# A nanobody at the surface of emfourin

The starting design is a nanobody of 122 residues that sits against its target, the protealysin inhibitor emfourin from Aureibaculum, using all three CDR loops.

Target sequence: MFYNIHISGGFANIQREYEGKLDIDIQQKENLKKVLNNPNLVNENKNLTDAFVYDVKLNIDGKIYGATFNESTIPQEIVNLVDEIEKSTT

Starting nanobody: QVQLQESGGGLVQAGGSLRLSCAASGRTSRIFSTGWFRQAPGKEREFVAAVARIGGATYNADSVKGRFTISRDNAKNTVSLQMNSLKPEDTAVYYCAASDISSYREEEYAYWGQGTQVTVSS

Folding the sequences together gives this model.
Amino acid sequence: MFYNIHISGGFANIQREYEGKLDIDIQQKENLKKVLNNPNLVNENKNLTDAFVYDVKLNIDGKIYGATFNESTIPQEIVNLVDEIEKSTT
Amino acid sequence: QVQLQESGGGLVQAGGSLRLSCAASGRTSRIFSTGWFRQAPGKEREFVAAVARIGGATYNADSVKGRFTISRDNAKNTVSLQMNSLKPEDTAVYYCAASDISSYREEEYAYWGQGTQVTVSS
């Protein structure tokens, strides 16, 4: 799987970009496709101006999947993926 | 859900140093920032420093920038505040807090420790 994930905003006004390749099993592939095709839209009346925004693009088996999330809408599957990427690139 | 326990407060002379620690336990899977707030007598509680989940990004209030360093130890599930060059105006109760949204605003923090006293004598 190829990934391009751009993370921006937050209380330090930072931008981070994660780009690369990660080998994932079939179960994780199906879970990621599901959450990127059907993103949950949460109508929360929160001030999110300091929250990080995640722009996620994955190439899974030659197909592009993408969605944009904030910290209140981001699926746990994407949080876990970013955690895994951060461990592998440091 | 999330429990926070502070340690490391005390009495120190001006120019000295202290290290505060915050141990987190419970359901931390959606915690996106952990930080420190302080309240001096007769004042409103104010933001001191925070560390985000993303890449360990940190933010310090202007009043402590260059003197205080926040850090996270993922292996021990702890957040620490190293306080150097302490001044009498740093005297306060220091609170560890955690949020499911990255923020420097107190109202976004749902989980709080009991606080630890820091007293800086002249």

Every structure and every verdict on binding here comes from computation, not measurement. Numbering runs sequentially along each chain, without an antibody scheme.

In CDR1, binder R30 and F32 meet target E71 and I74. CDR2 stretches from the target's helical residues V79, D83 and E86 to the strand residues I7, F52 and Y54. CDR3 lies along loops bearing target K46, L48, D50 and S72, with salt bridges from binder D100 to K46 and binder R105 to D50. Side chains from every CDR gather around target F11.

Each mutant carries one replacement in the nanobody and is compared with the baseline, the best design up to that point.

## The face between target F11 and the helix

With R53->Y, the binder is predicted to hold the target far less firmly. In the baseline, this CDR2 arginine packs against target V79 and forms a salt bridge with target D83. Tyrosine offers a surface for packing but no positive charge. The mutant has no reliable pose, so the missing charge is only a plausible explanation.

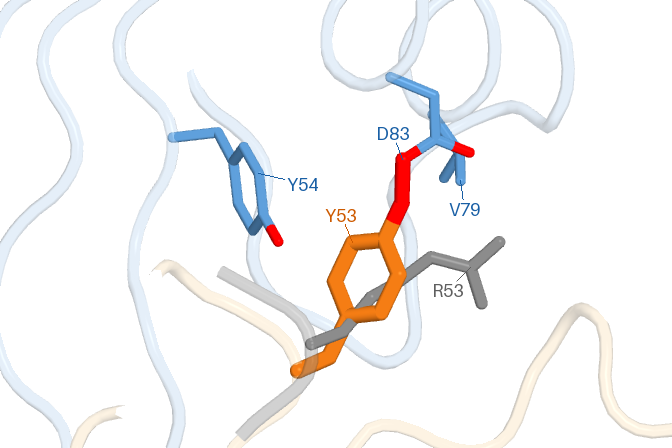
R53->Y near target Y54, V79 and D83, with the old side chain in gray, the new one in orange and target residues in blue. Dashes in these pictures mark polar contacts in a single prediction; a bond that most other predictions lack is treated as absent in the text.

Per the model, A50->S probably impairs recognition of the target severely. The methyl group of binder A50, in CDR2, rests against target F11. Serine adds a hydroxyl, which may be costly to bury beside an aromatic ring without a hydrogen-bond partner. The mutant cannot be placed dependably enough to check this.

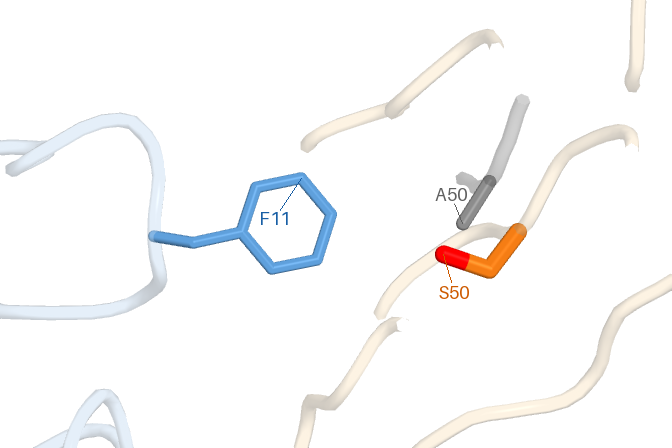
A50->S beside target F11.

As I read the prediction, R30->S is a large loss for binding. The CDR1 arginine hydrogen-bonds to the backbone of target E71 and I74 and also packs against I74. Serine, presumably too short to reach, makes no lasting contact. In CDR3, binder I101 also loses its packing with target E71 and S72.

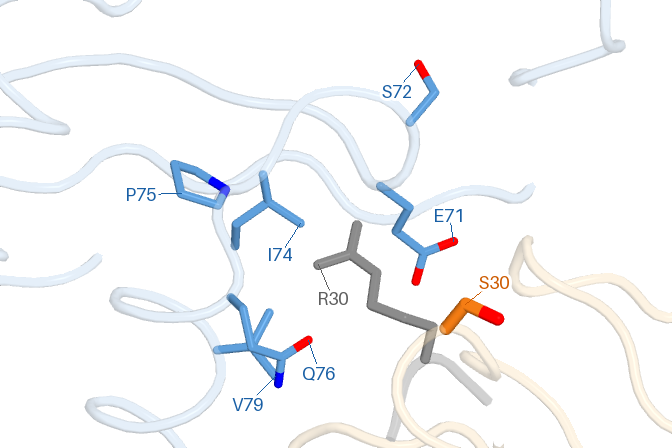
R30->S beside target E71, S72, I74 and Q76.

The next mutant, F32->L, is expected to be a much looser binder than the baseline. The CDR1 phenylalanine lies against target E71, I74 and V79, spanning loop and helix. Leucine is also hydrophobic, but smaller and not flat, which suggests that the ring's size and shape matter. Where this mutant sits remains uncertain.

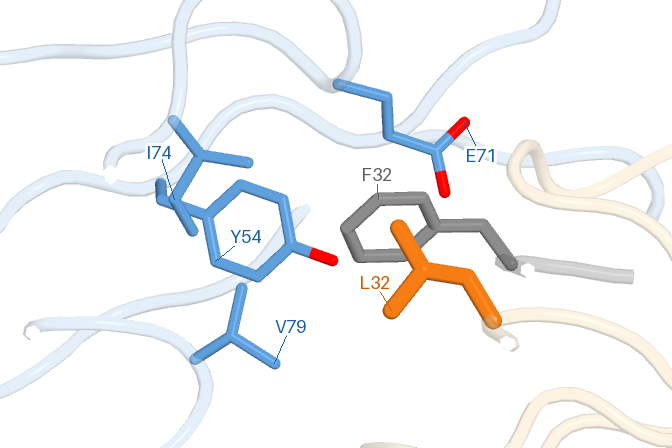
F32->L among target Y54, E71, I74 and V79.

Predicted affinity after I101->F is reduced. In CDR3, isoleucine touches target L48, E71 and S72, whereas phenylalanine keeps only E71. Binder Y104 gains packing against target F11, evidently without making up the difference. A compact, branched side chain seems to fit between these target loops better than a ring.

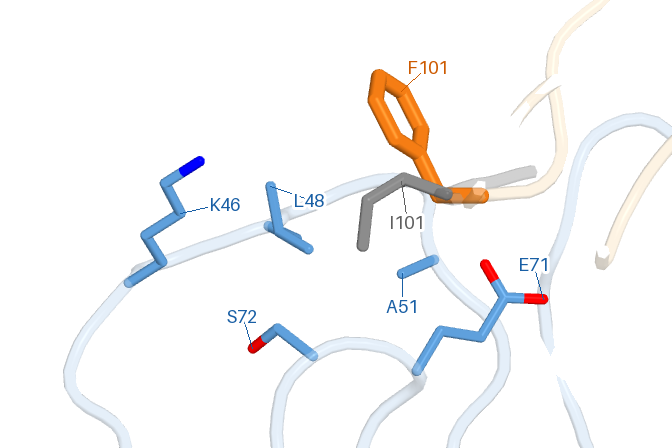
I101->F among target K46, L48, E71 and S72.

In the R53->H mutant, the binder's modelled hold on the target is much weaker. No trustworthy pose emerges to compare with arginine's contacts at target V79 and D83. Histidine is shorter and mostly uncharged at neutral pH. Together with the tyrosine result, this points to a need for both reach and positive charge.

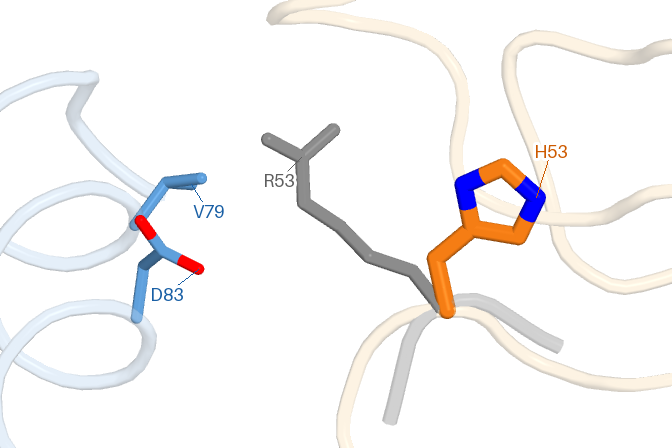
R53->H beside target V79 and D83.

With A50->F, the binder is computed to grip the target far less firmly. The new ring still packs against target F11, but other contacts shift. Binder A52 loses F11 and binder I101 loses target E71 and S72, while binder I54 gains target V82 and binder Y104 gains F11. The added bulk may disturb how F11 is seated. Since serine also fares badly, the position appears to favor something both small and nonpolar.

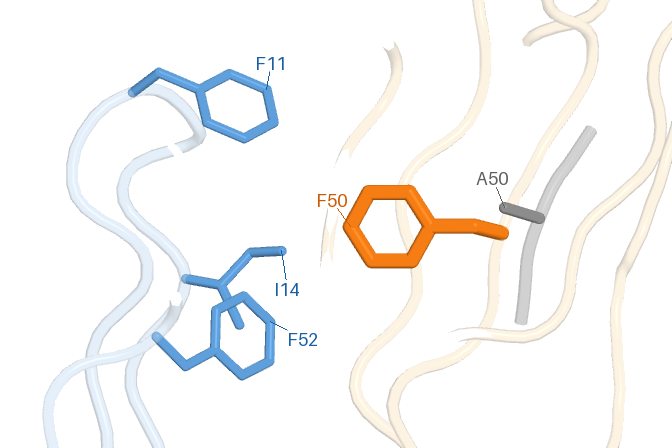
A50->F near target F11, I14 and F52.

According to the model, S102->R probably does great harm to recognition. This CDR3 serine packs against target F11 and F52 and hydrogen-bonds to target E71 through both backbone and side chain. Arginine could in principle pair with that glutamate, but the mutant yields no credible pose. The space is likely too confined for so long a side chain.

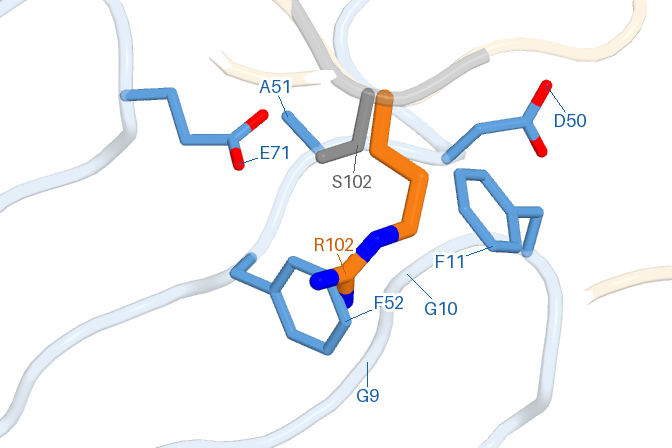
S102->R, laid onto the baseline pose, among target F11, D50, F52 and E71.

## The rim at target N47

I read E108->D as a non-event for predicted binding, and the baseline stays. The CDR3 glutamate only grazes target N47, and the shorter aspartate makes no consistent contact. Binder A57 loses target I14, and binder I101 loses target E71 and S72, at no evident cost. The same I101 losses are therefore unlikely to explain the R30->S and A50->F results by themselves.

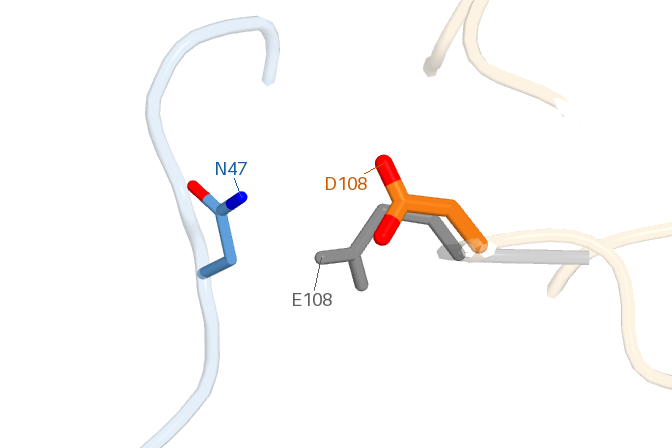
E108->D near target N47.

The E108->W mutant is predicted to bind more loosely than the baseline. Tryptophan packs against target N47 and L48, where glutamate hardly makes contact, so the contacts do not explain the decline. Aspartate is tolerated, which leaves both the lost charge and the added bulk as possible causes.

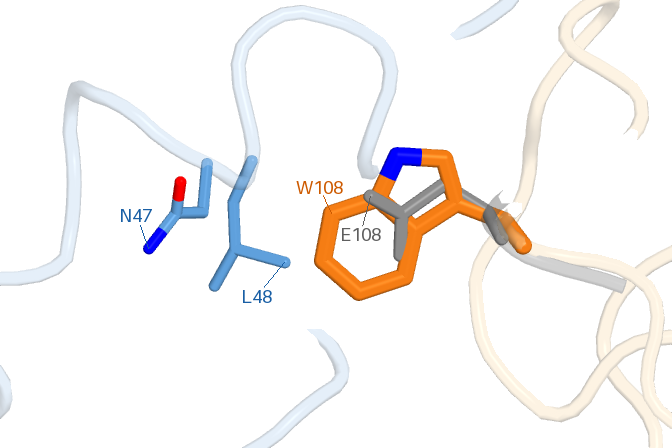
E108->W beside target N47 and L48.

## Around target E71 and D50

Computed affinity after R30->Y is sharply reduced. Tyrosine reaches farther than serine, yet it too finds no stable contact in place of arginine's bonds to the backbone of target E71 and I74. Binder I54 gains target V82, and binder I101 loses target S72. A rigid ring with a hydroxyl apparently cannot imitate a flexible chain tipped with several hydrogen-bond donors.

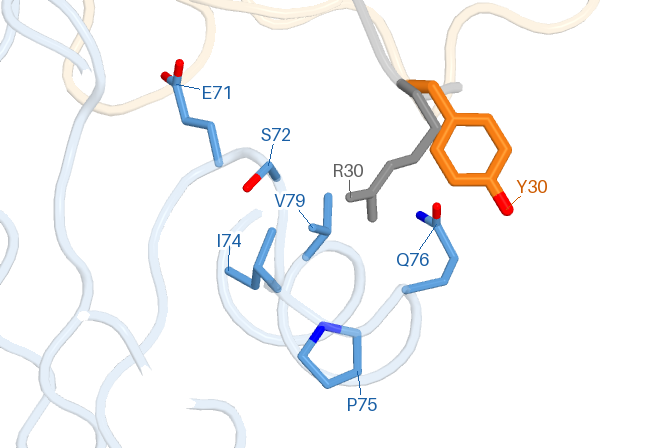
R30->Y beside target E71, S72, I74 and Q76.

In the R30->L mutant, the predicted hold on the target is far weaker, and the pose is unresolved. Leucine might mimic arginine's packing against target I74, but its side chain cannot donate hydrogen bonds. Small polar, aromatic and aliphatic replacements all fare poorly here, which suggests that arginine's bonds to the target backbone are the essential feature.

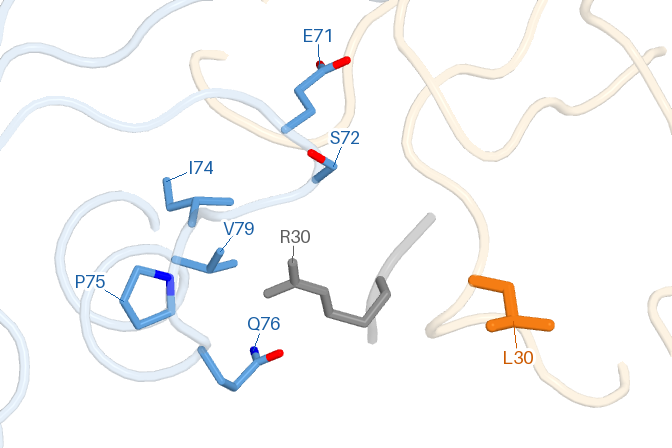
R30->L beside target E71, S72, I74 and Q76.

With S102->I, the binder is expected to hold the target much less firmly. Isoleucine might seem suited to the neighboring rings of target F11 and F52, but it adds bulk and removes the hydroxyl that bonds to target E71. As with arginine, no dependable pose results. Both outcomes fit a narrow site that needs a small hydrogen-bonding residue.

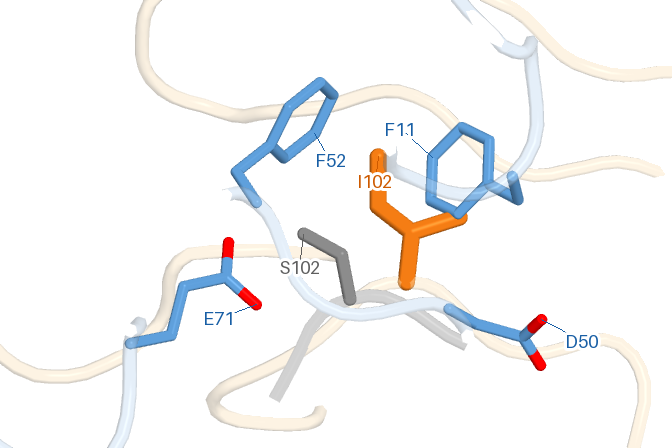
S102->I, laid onto the baseline pose, among target F11, D50, F52 and E71.

Per the model, S103->R probably weakens recognition greatly. This CDR3 serine only brushes target F11 and D50, and the mutant cannot be positioned with confidence, so contacts offer little explanation. Arginine may crowd the interface or alter the loop's shape, despite the acidic residue nearby. None of the replacements so far is carried forward.

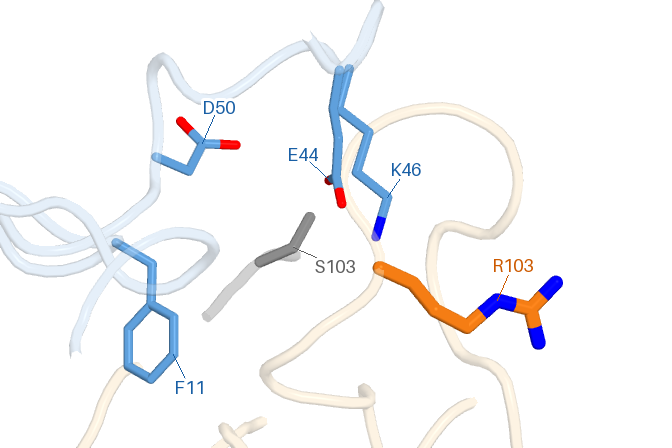
S103->R, laid onto the baseline pose, near target F11, E44, K46 and D50.

## The CDR2 tip and the target's strands

As I see the prediction, I54->L is a gain for binding, and this mutant becomes the baseline. Isoleucine packs against target I7, F52 and Y54. Leucine keeps I7 and meets target R16 in place of the aromatic residues, while binder A57 loses target I14. Moving the branch farther from the backbone may let the loop settle more comfortably, though the contacts alone do not establish why it helps.

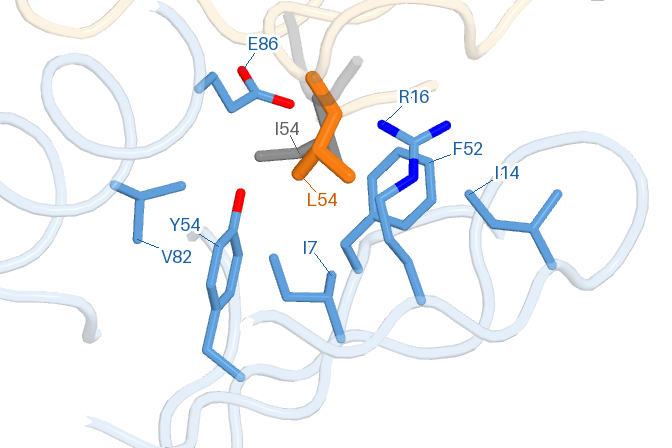
I54->L among target I7, R16, F52, Y54 and E86.

Next comes G55->E, which is predicted to bind more tightly than the L54 baseline and is carried forward. In that baseline, the glycine backbone hydrogen-bonds to target R16 and E86, and glutamate preserves this arrangement. No new contact accounts for the gain. The carboxylate may be attracted to R16, although no salt bridge is seen and the acidic E86 is also close.

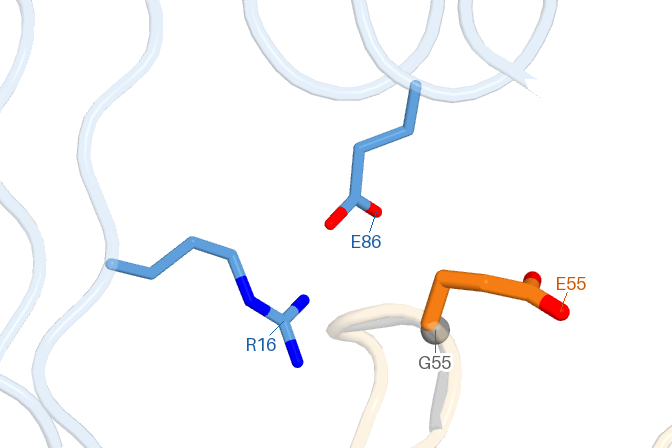
G55->E beside target R16 and E86.

## CDR3 between target F11 and D50

Predicted affinity after Y104->L, made on the baseline carrying L54 and E55, is improved, and the replacement is kept. Tyrosine packs against target D50. Leucine instead packs against target F11, while its backbone hydrogen-bonds to D50. This plausibly gives each target residue a more suitable partner: hydrocarbon for the aromatic ring and a polar group for the aspartate.

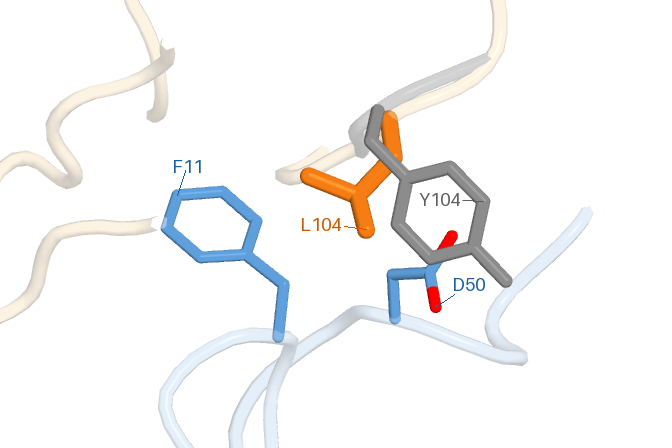
Y104->L beside target F11 and D50.

## The assembled interface

The best design combines I54->L, G55->E and Y104->L. It is predicted to bind far better than the starting nanobody, and its interface is modelled with confidence.

Final nanobody: QVQLQESGGGLVQAGGSLRLSCAASGRTSRIFSTGWFRQAPGKEREFVAAVARLEGATYNADSVKGRFTISRDNAKNTVSLQMNSLKPEDTAVYYCAASDISSLREEEYAYWGQGTQVTVSS

In this complex, binder L54 packs against target I7, F52 and Y54, so its earlier shift toward R16 is not a fixed feature. Binder E55 also hydrogen-bonds to target T90, and the backbone of binder S29 bonds to target Q76. The salt bridge from binder R105 to target D50 no longer appears.

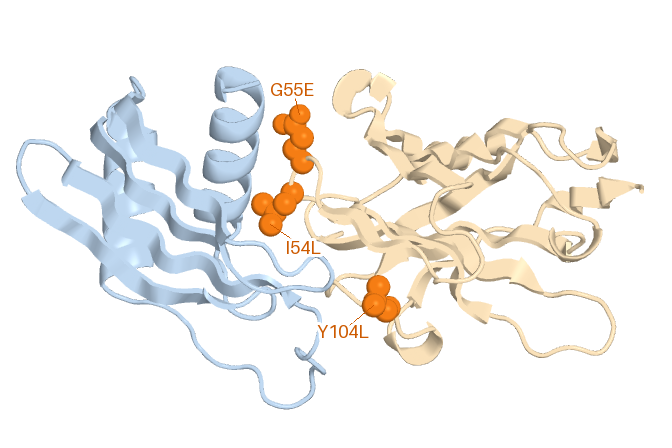
The whole final complex, with the target in pale blue, the binder in pale orange and side chains that differ from the start as orange spheres.

## What the target asks of a binder

The predictions favor arginine at binder position 30, to reach the backbone of target E71 and I74, and at position 53, to lie along target V79 and pair with D83. They favor phenylalanine at binder position 32, between the target's loop and helix, and a branched aliphatic side chain at 101, between target L48 and S72.

Around target F11, the predicted preference is for a close fit: alanine at binder position 50, serine at 102, where it also bonds to target E71, and leucine at 104. At the CDR2 tip, the modelled interface benefits from leucine at 54 against the target's strands and glutamate at 55, with the backbone bonds to target R16 and E86 preserved.

The predictions argue against replacing R30 or R53, shrinking F32, making position 50 polar, or adding bulk at 50, 101, 102 or 103. At the rim, position 108 accepts either acidic residue, while tryptophan adds contact yet lowers predicted affinity. Throughout, a side chain of the right shape and chemistry is favored over one that merely covers more of the target.